Client: The target is excinuclease ABC subunit C, from Bacteria, and the binder is a nanobody.
Target sequence: MQYVYILQSLKFPEKYYIGCTHDVEARLKRHNDEPNSSGSRHTANYGPWKIVNVFGFEDADKAFAFERYLKTGSGRAFCKRHF
Starting nanobody: EVQLVESGGGLVQAGGSLRLSCVASGITLSSNPNAWYRQPPGNERDWVATINKSTIYTADSVKGRFTVSRDNAKNTLYLQMNSLEPEDTATYYCWDFGNKIWGQGTLVTVSS

In silico complex, binder last:
């Protein structure tokens, strides 16, 4: 099972992060406990984070495609409307 | 109707203490993270502290001086501010992450 997850910053409520992983709990813990280890300046600058939503996929290729969609303009509009 | 109402602001001398309150109605504060922010005169709104379940996150600039807490029975978020300094002068705002609402703010002025 592959998961697409949406996080919201607990410091900057307008800042969100979208990722994909097989273990959301472990990834969230890494984002919050080891922010510089992710290599992402966004997750390091705006942590700590909380989960807003998680989407599970049996097909990993569909999970990766959905993550990519959420990072587009239309995907961001979808997230703003629903989350 | 859903609202957050801050109170407890006022004028205090440097080194003094204040306790801010944020009373929620129409929502349950403990269902979501809650936070305090502040906006100094003429400046951007800055993060102060967030409480999420039992975990507290505090801005480095106020760590050790400010303590956030929540009384779930009174549906109230608190900010205990000690060792106040003139740079702590700001309007303080309460925020609820679940309902995405701000309070109207309470002004804190710290005089030297």

Consultant: All structures and binding outcomes discussed here are computed; none has been measured.

Client: Take the starting nanobody as the template, with residues numbered sequentially along each chain. Characterise the effect of T50S/Y57G/F97I/K100N on binding to the target.

Consultant: Binding is predicted to suffer badly. In the template, CDR2 residue Thr50 packs on target Leu10 and hydrogen-bonds to its backbone, while Tyr57 packs on target Leu10 and Pro48. In CDR3, Phe97 packs on target Gln8, Leu10, Pro13 and Lys50, and Lys100 hydrogen-bonds to the backbone of target Phe83. With all four changed, the model finds no dependable binding pose. Losing two aromatic rings probably matters, but this step cannot divide the blame. The template stays.

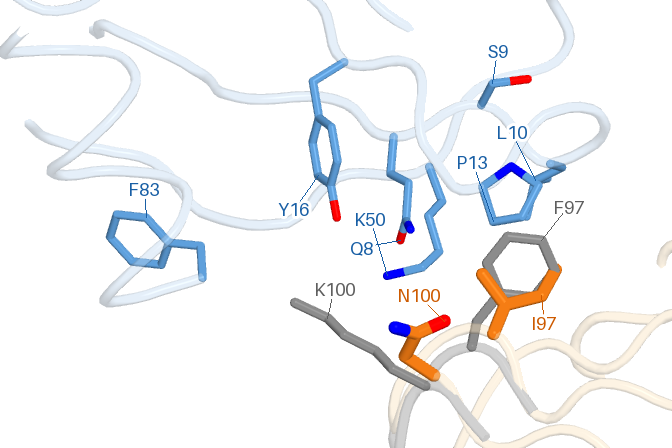
Close-up of F97I and K100N laid onto the earlier design's pose, with the old side chains gray, the new ones orange and target residues, including Leu10, Pro13, Lys50 and Phe83, blue. Here and below, any dashes link polar atoms that lie close in one sampled model; the discussion ignores those that don't recur across predictions.

Client: Can I order T50S/Y57R/K100Y without worrying about losing binding?

Consultant: No, binding likely drops, and by a large margin. Phe97 is untouched this time, yet the predicted pose still dissolves. The substitutions put at risk Thr50's hold on target Leu10, Tyr57's packing on target Leu10 and Pro48, and Lys100's hydrogen bond to Phe83. A charged Arg57 is probably a poor match for the greasy Leu10 and Pro48, though the three substitutions are not separated. The template stays.

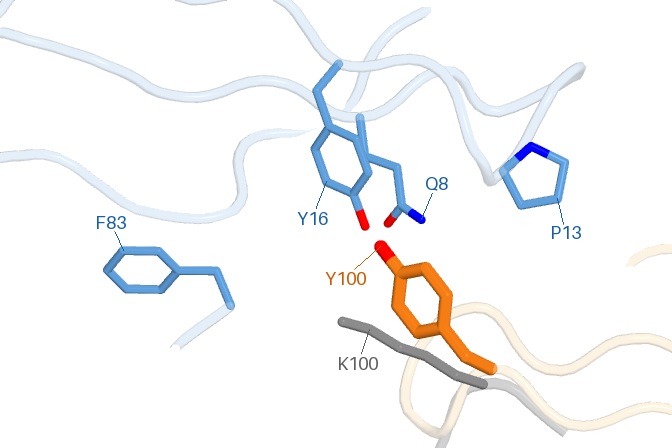
Close-up of K100Y laid onto the earlier design's pose, with target residues Gln8, Pro13, Tyr16 and Phe83.

Client: What is the expected affinity change for the F97T variant?

Consultant: A large decrease. This substitution stands alone, so the predicted loss belongs to position 97. Phe97 covers target Gln8, Leu10, Pro13 and Lys50; with Thr there, the model no longer settles on a pose. Thr is small and has no ring, so it probably cannot fill the same space. The template stays.

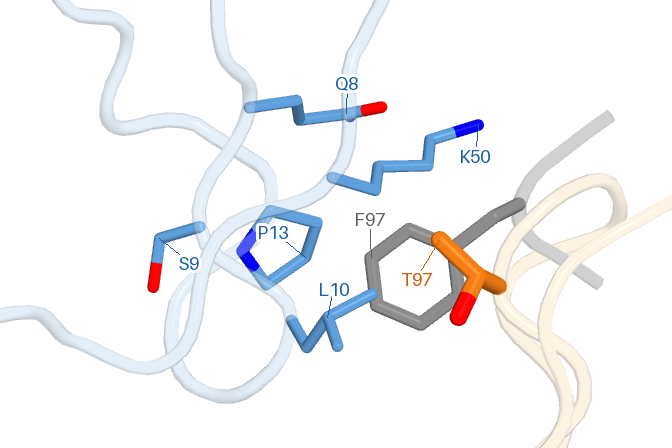
Close-up of F97T, with target residues Gln8, Ser9, Leu10, Pro13 and Lys50.

Client: Before I put L29I on the order sheet, tell me: does it hurt binding to the target?

Consultant: No, it's essentially neutral in the predictions. Leu29 sits in CDR1 without a steady contact to the target, and Ile29 makes none either. Swapping one greasy side chain for another of the same size, away from the interface, probably changes little. The template stays as it was.

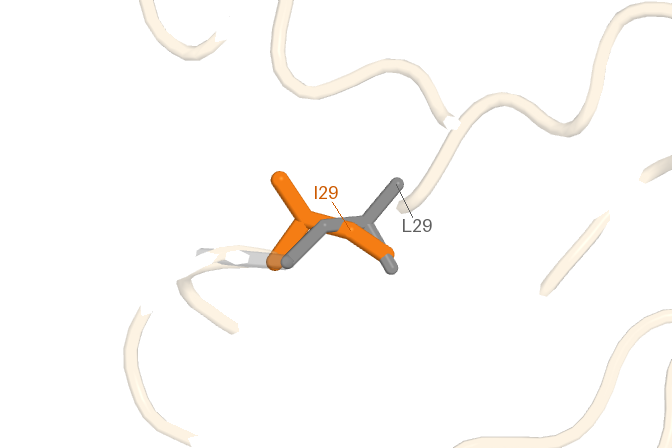
Close-up of L29I, where no target residue is close enough to be drawn.

Client: Is T50G/F97W/K100Y expected to be affinity-enhancing or affinity-reducing?

Consultant: Expected to be strongly reducing. Gly50 has no side chain to replace Thr50's hydrogen bond to the backbone of target Leu10, and Lys100's bond to Phe83 is also at stake. Trp97 keeps an aromatic ring but is bulkier than Phe, so it may not fit among target Gln8, Leu10, Pro13 and Lys50. No reliable pose emerges, and the three effects remain tangled. The template stays.

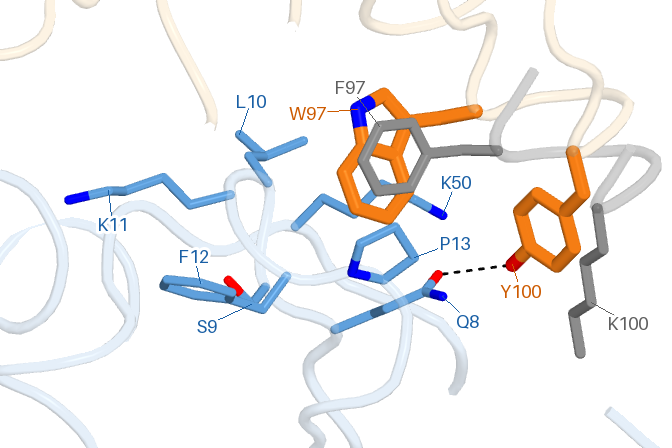
Close-up of F97W and K100Y, with target residues including Gln8, Leu10, Pro13 and Lys50.

Client: Tell me whether T50R/N52Y/Y57D/F97G leaves the binder binding the target better or worse than the template.

Consultant: Much worse, by prediction. Asn52 only grazes target Leu10 in the template, so there is little to lose there. The other three positions all carry contacts: Thr50 on target Leu10, Tyr57 on Leu10 and Pro48, and Phe97 on its four-residue patch. Gly97 removes that last side chain entirely, which is probably costly given what F97T does alone. The model cannot place this variant with confidence, and the template stays.

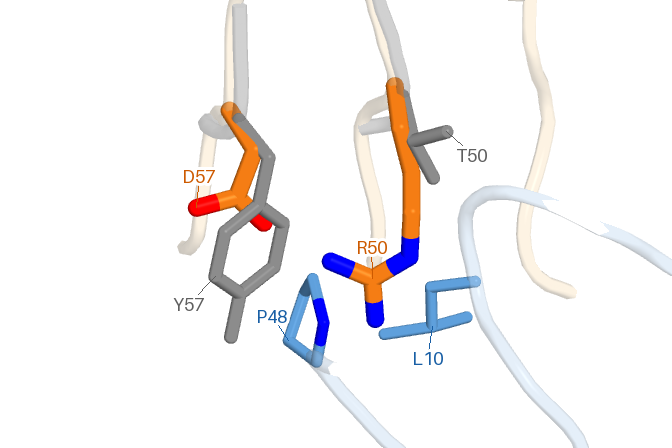
Close-up of T50R and Y57D laid onto the earlier design's pose, with target residues Leu10 and Pro48.

Client: Characterise the effect of T50L/Y57E/K100S on binding to the target.

Consultant: Binding is predicted to suffer severely. Leu50 is greasy enough for target Leu10 but cannot make Thr50's hydrogen bond. Glu57 brings a charge to the greasy Leu10 and Pro48, probably a poor exchange for Tyr57's ring. Ser100 is much shorter than the Lys that reaches Phe83. The pose is lost, with no way to apportion the damage, and the template stays.

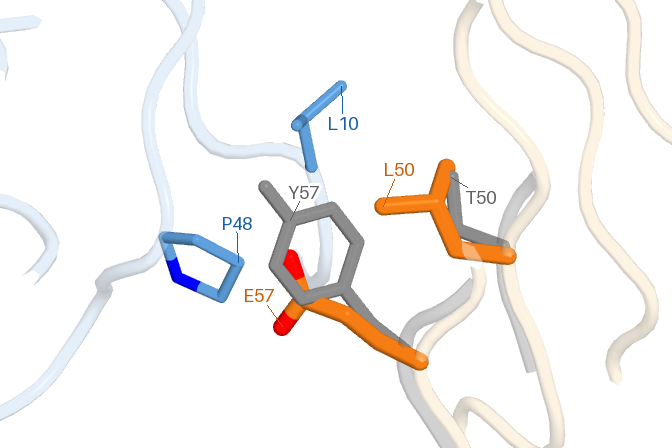
Close-up of Y57E and T50L laid onto the earlier design's pose, with target residues Leu10 and Pro48.

Client: Can I order N52Y/T55R/Y57W/T58Y, all in CDR2, without worrying about losing binding?

Consultant: Yes, binding should improve. Tyr52 now packs on target Leu10 and Lys50, where Asn52 made only slight contact. Arg55 forms a salt bridge with target Asp33, where Thr55 had no steady contact. Trp57 keeps Tyr57's packing on target Leu10 and Pro48, and position 58 has no steady contact before or after. The added aromatic surface and the paired charges probably help, though the four are not tested apart. This variant becomes the template.

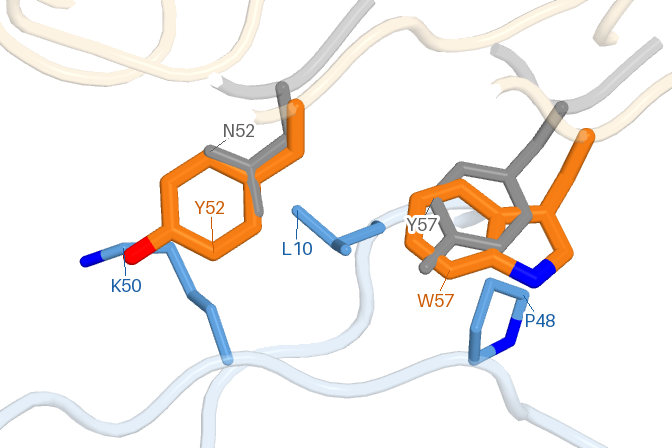
Close-up of Y57W and N52Y, with target residues Leu10, Pro48 and Lys50.

Client: What is the expected affinity change for the T50S variant of that new template?

Consultant: None to speak of. Ser50 still packs on target Leu10 and hydrogen-bonds to its backbone, as Thr50 does, probably because both carry a hydroxyl. The model also shows Trp47 gaining a hydrogen bond to the Leu10 backbone and Trp57 reaching target Asn32, but these extras bring no predicted gain. Thr50 therefore remains in the template.

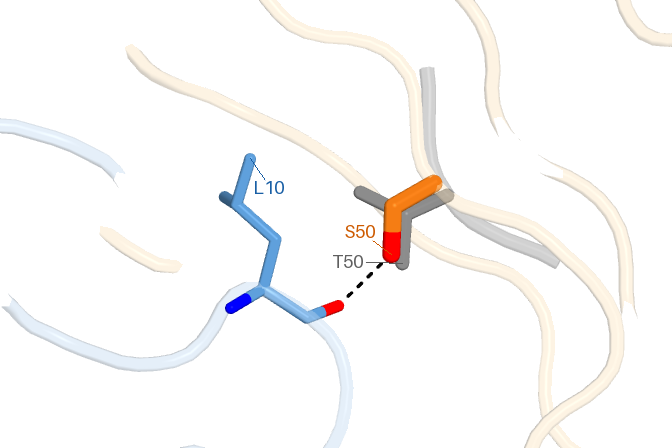
Close-up of T50S, with target residue Leu10.

Client: Before I put G98D on the order sheet, tell me: does it hurt binding to the target?

Consultant: No, it's essentially neutral by prediction. Gly98, in CDR3, has no steady contact with the target, and Asp98 just brushes target Lys50. The charges are opposite, but so slight a contact probably adds little. The template is unchanged.

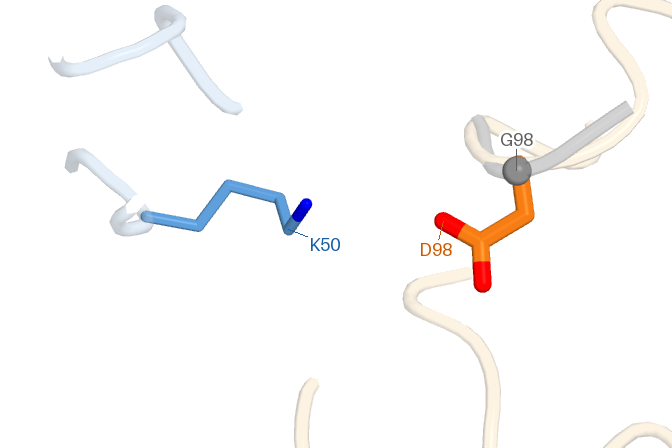
Close-up of G98D, with target residue Lys50.

Client: Is P33A/Y52A/R55K/F97M expected to be affinity-enhancing or affinity-reducing?

Consultant: Expected to be strongly reducing. In the template, Pro33 of CDR1 and Tyr52 both pack on target Leu10 and Lys50, Arg55 pairs with target Asp33, and Phe97 packs on Gln8, Leu10 and Pro13. Lys55 keeps the positive charge, but Ala52 and Met97 both give up aromatic rings, which is the likelier source of trouble. The model offers no trustworthy pose, so no single substitution can be blamed. The template stays.

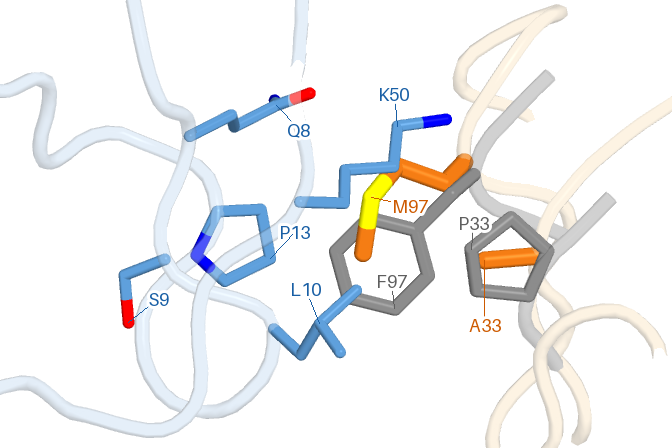
Close-up of F97M and P33A, with target residues including Gln8, Leu10, Pro13 and Lys50.

Client: Tell me whether P33R/T50I/R55G/F97L leaves the binder binding the target better or worse than the template.

Consultant: Far worse, in the predictions. Arg33 places a positive charge where Pro33 packed on target Lys50, itself positive. Ile50 lacks the hydroxyl of Thr50, Gly55 cannot pair with target Asp33, and Leu97 is greasy but has no ring. Any of these could contribute to the vanished pose, and the step does not rank them. The template stays.

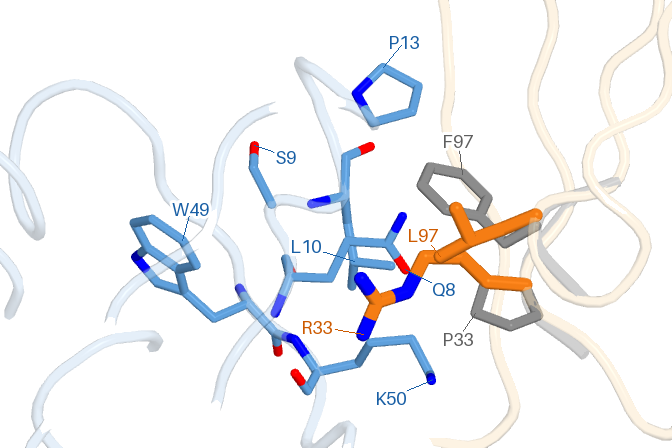
Close-up of P33R and F97L laid onto the earlier design's pose, with target residues including Leu10, Pro13, Trp49 and Lys50.

Client: Characterise the effect of P33L/R55T/F97R/K100Y on binding to the target.

Consultant: Binding is predicted to suffer heavily. Thr55 gives up the salt bridge with target Asp33, and Tyr100 replaces the Lys that hydrogen-bonds to the backbone of target Phe83. Arg97 swaps a greasy ring for a positive charge in a patch that includes Leu10 and Pro13, probably a bad trade. The pose becomes unreliable, the shares of blame stay unknown, and the template holds.

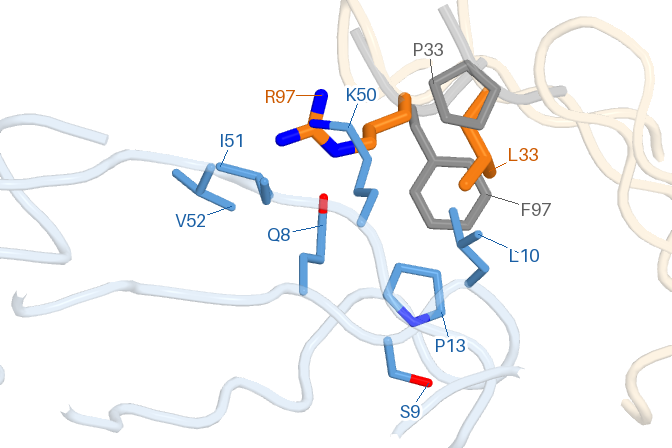
Close-up of F97R and P33L laid onto the earlier design's pose, with target residues including Gln8, Leu10, Pro13 and Lys50.

Client: Can I order S31G/N32D/T50S without worrying about losing binding?

Consultant: Yes, binding should improve. Positions 31 and 32, in CDR1, show no steady target contact before or after, while Ser50 keeps Thr50's contacts with target Leu10. Elsewhere, Trp47 gains a hydrogen bond to the Leu10 backbone, Tyr52 gains one to the backbone of target Ile51, and Trp57 reaches Asn32 of the target. T50S alone was neutral, so the gain probably needs one or both CDR1 substitutions, but the contacts don't show how. This variant becomes the template.

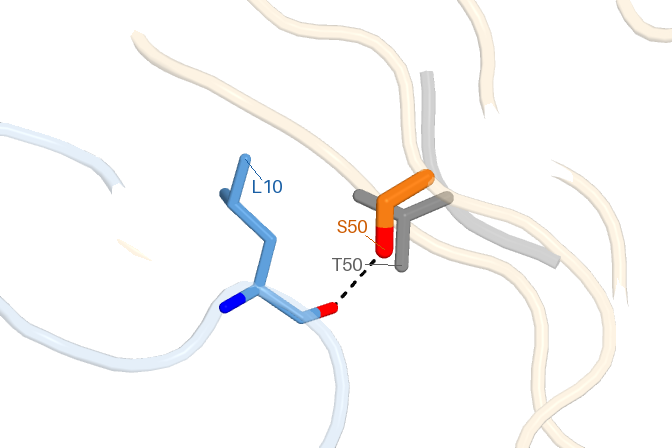
Close-up of T50S, with target residue Leu10.

Client: What is the expected affinity change for the F97Q variant?

Consultant: A large decrease, even though this time the model does give a pose. Gln97 hydrogen-bonds to target Gln8 and to the backbone of Ser9, and still packs on Gln8 and Leu10. It loses Phe97's packing on target Pro13 and Lys50. Tyr37 gains a hydrogen bond to the Leu10 backbone, but Trp47 and Ser50 lose theirs. New polar contacts probably don't make up for the missing aromatic surface. The template stays.

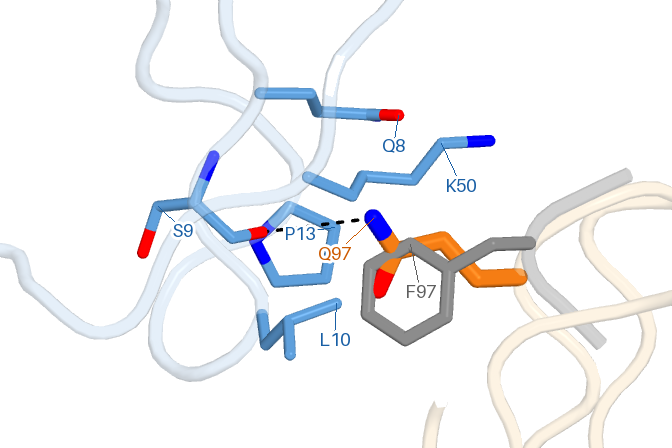
Close-up of F97Q, with target residues Gln8, Ser9, Leu10, Pro13 and Lys50.

Client: Before I put P33E/F97Y/K100V on the order sheet, tell me: does it hurt binding to the target?

Consultant: Yes, binding is predicted to suffer greatly. Val100 cannot make Lys100's hydrogen bond to the backbone of target Phe83, which may be part of the reason. The rest is puzzling: Tyr97 keeps a ring, and Glu33 has the opposite charge to target Lys50. The contacts don't explain why the pose fails so completely. The template stays.

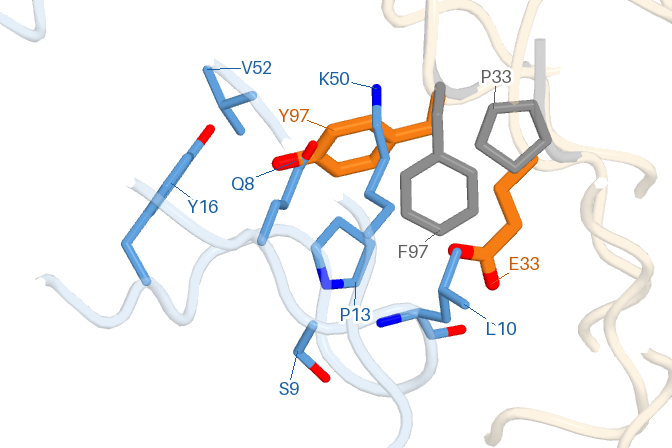
Close-up of F97Y and P33E laid onto the earlier design's pose, with target residues including Gln8, Leu10, Pro13 and Lys50.

Client: Is P33A on its own expected to be affinity-enhancing or affinity-reducing?

Consultant: Expected to be enhancing. Ala33 still packs on target Lys50 but gives up Pro33's contact with Leu10. In return, the neighbouring Asp32 forms a salt bridge with target Lys50. The smaller side chain probably leaves room for that pairing of opposite charges. This variant becomes the template.

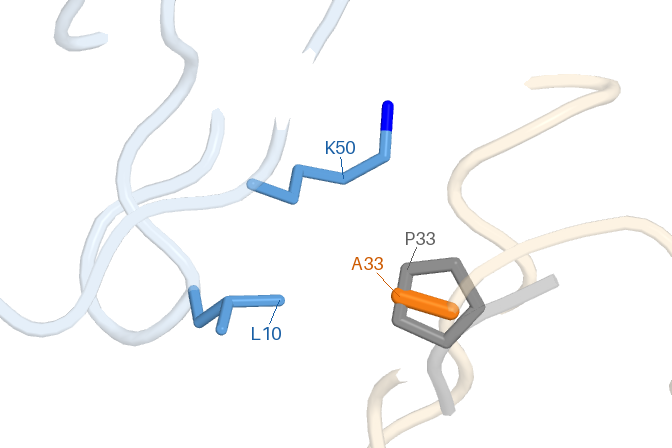
Close-up of P33A, with target residues Leu10 and Lys50.

Client: Tell me whether S50P leaves the binder binding the target better or worse than the template.

Consultant: Worse, by prediction. Pro50 still packs on target Leu10, but Ser50's hydrogen bond to the Leu10 backbone is gone, probably because proline's side chain has no hydroxyl. Trp47 loses its bond to that backbone too, and one gained by Tyr37 doesn't compensate. The template stays.

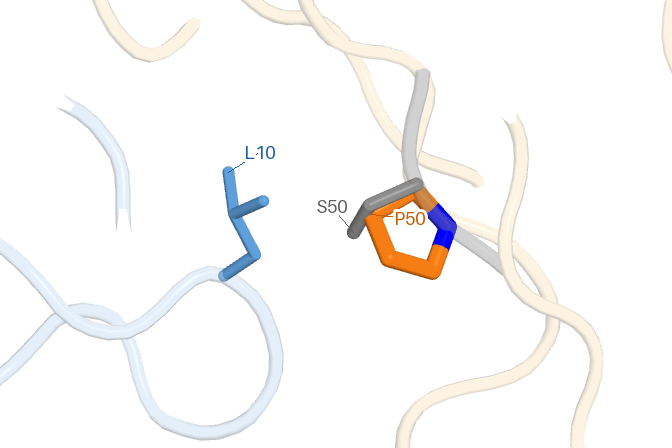
Close-up of S50P, with target residue Leu10.

Client: Which design comes out best overall?

Consultant: The template carrying S31G/N32D/P33A/T50S/N52Y/T55R/Y57W/T58Y, predicted to bind far better than the starting nanobody.
Best design: EVQLVESGGGLVQAGGSLRLSCVASGITLSGDANAWYRQPPGNERDWVASIYKSRIWYADSVKGRFTVSRDNAKNTLYLQMNSLEPEDTATYYCWDFGNKIWGQGTLVTVSS

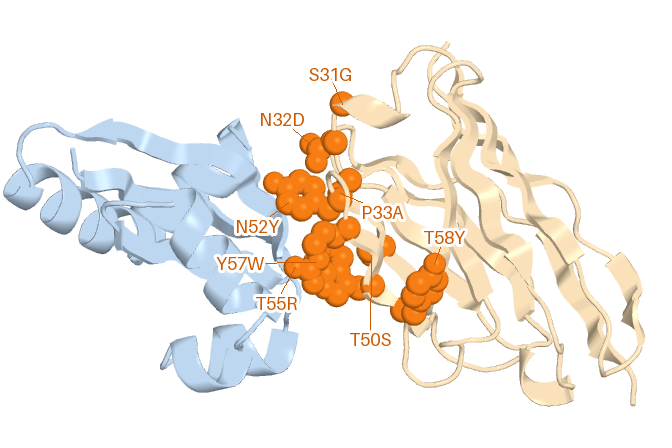
The whole final complex, target pale blue and binder pale orange, with the side chains that differ from the start as orange spheres.

Client: So what does this target want from a binder?

Consultant: The predictions favor an aromatic core around target Leu10, ringed by a few well-placed polar contacts. Phe97 is the firmest requirement: Thr and Gln each fail alone, and every other replacement fails in company, even Tyr and Trp. Position 50 wants a small side chain with a hydroxyl, Ser or Thr; avoid Pro. At 57, keep a large aromatic for Leu10 and Pro48; Gly and charged residues appear only in failed combinations. Tyr52 and Arg55, facing Lys50 and Asp33 of the target, look useful, but they arrived together. At 33, small Ala is favored, alongside Asp32 to pair with Lys50. Lys100 is best kept for its bond to Phe83, though its replacements were never tested alone. Tyr37, Trp47 and Trp95 also touch the target and were never varied, so keeping them is the cautious choice. Positions 29 and 98 seem tolerant of the one change each received.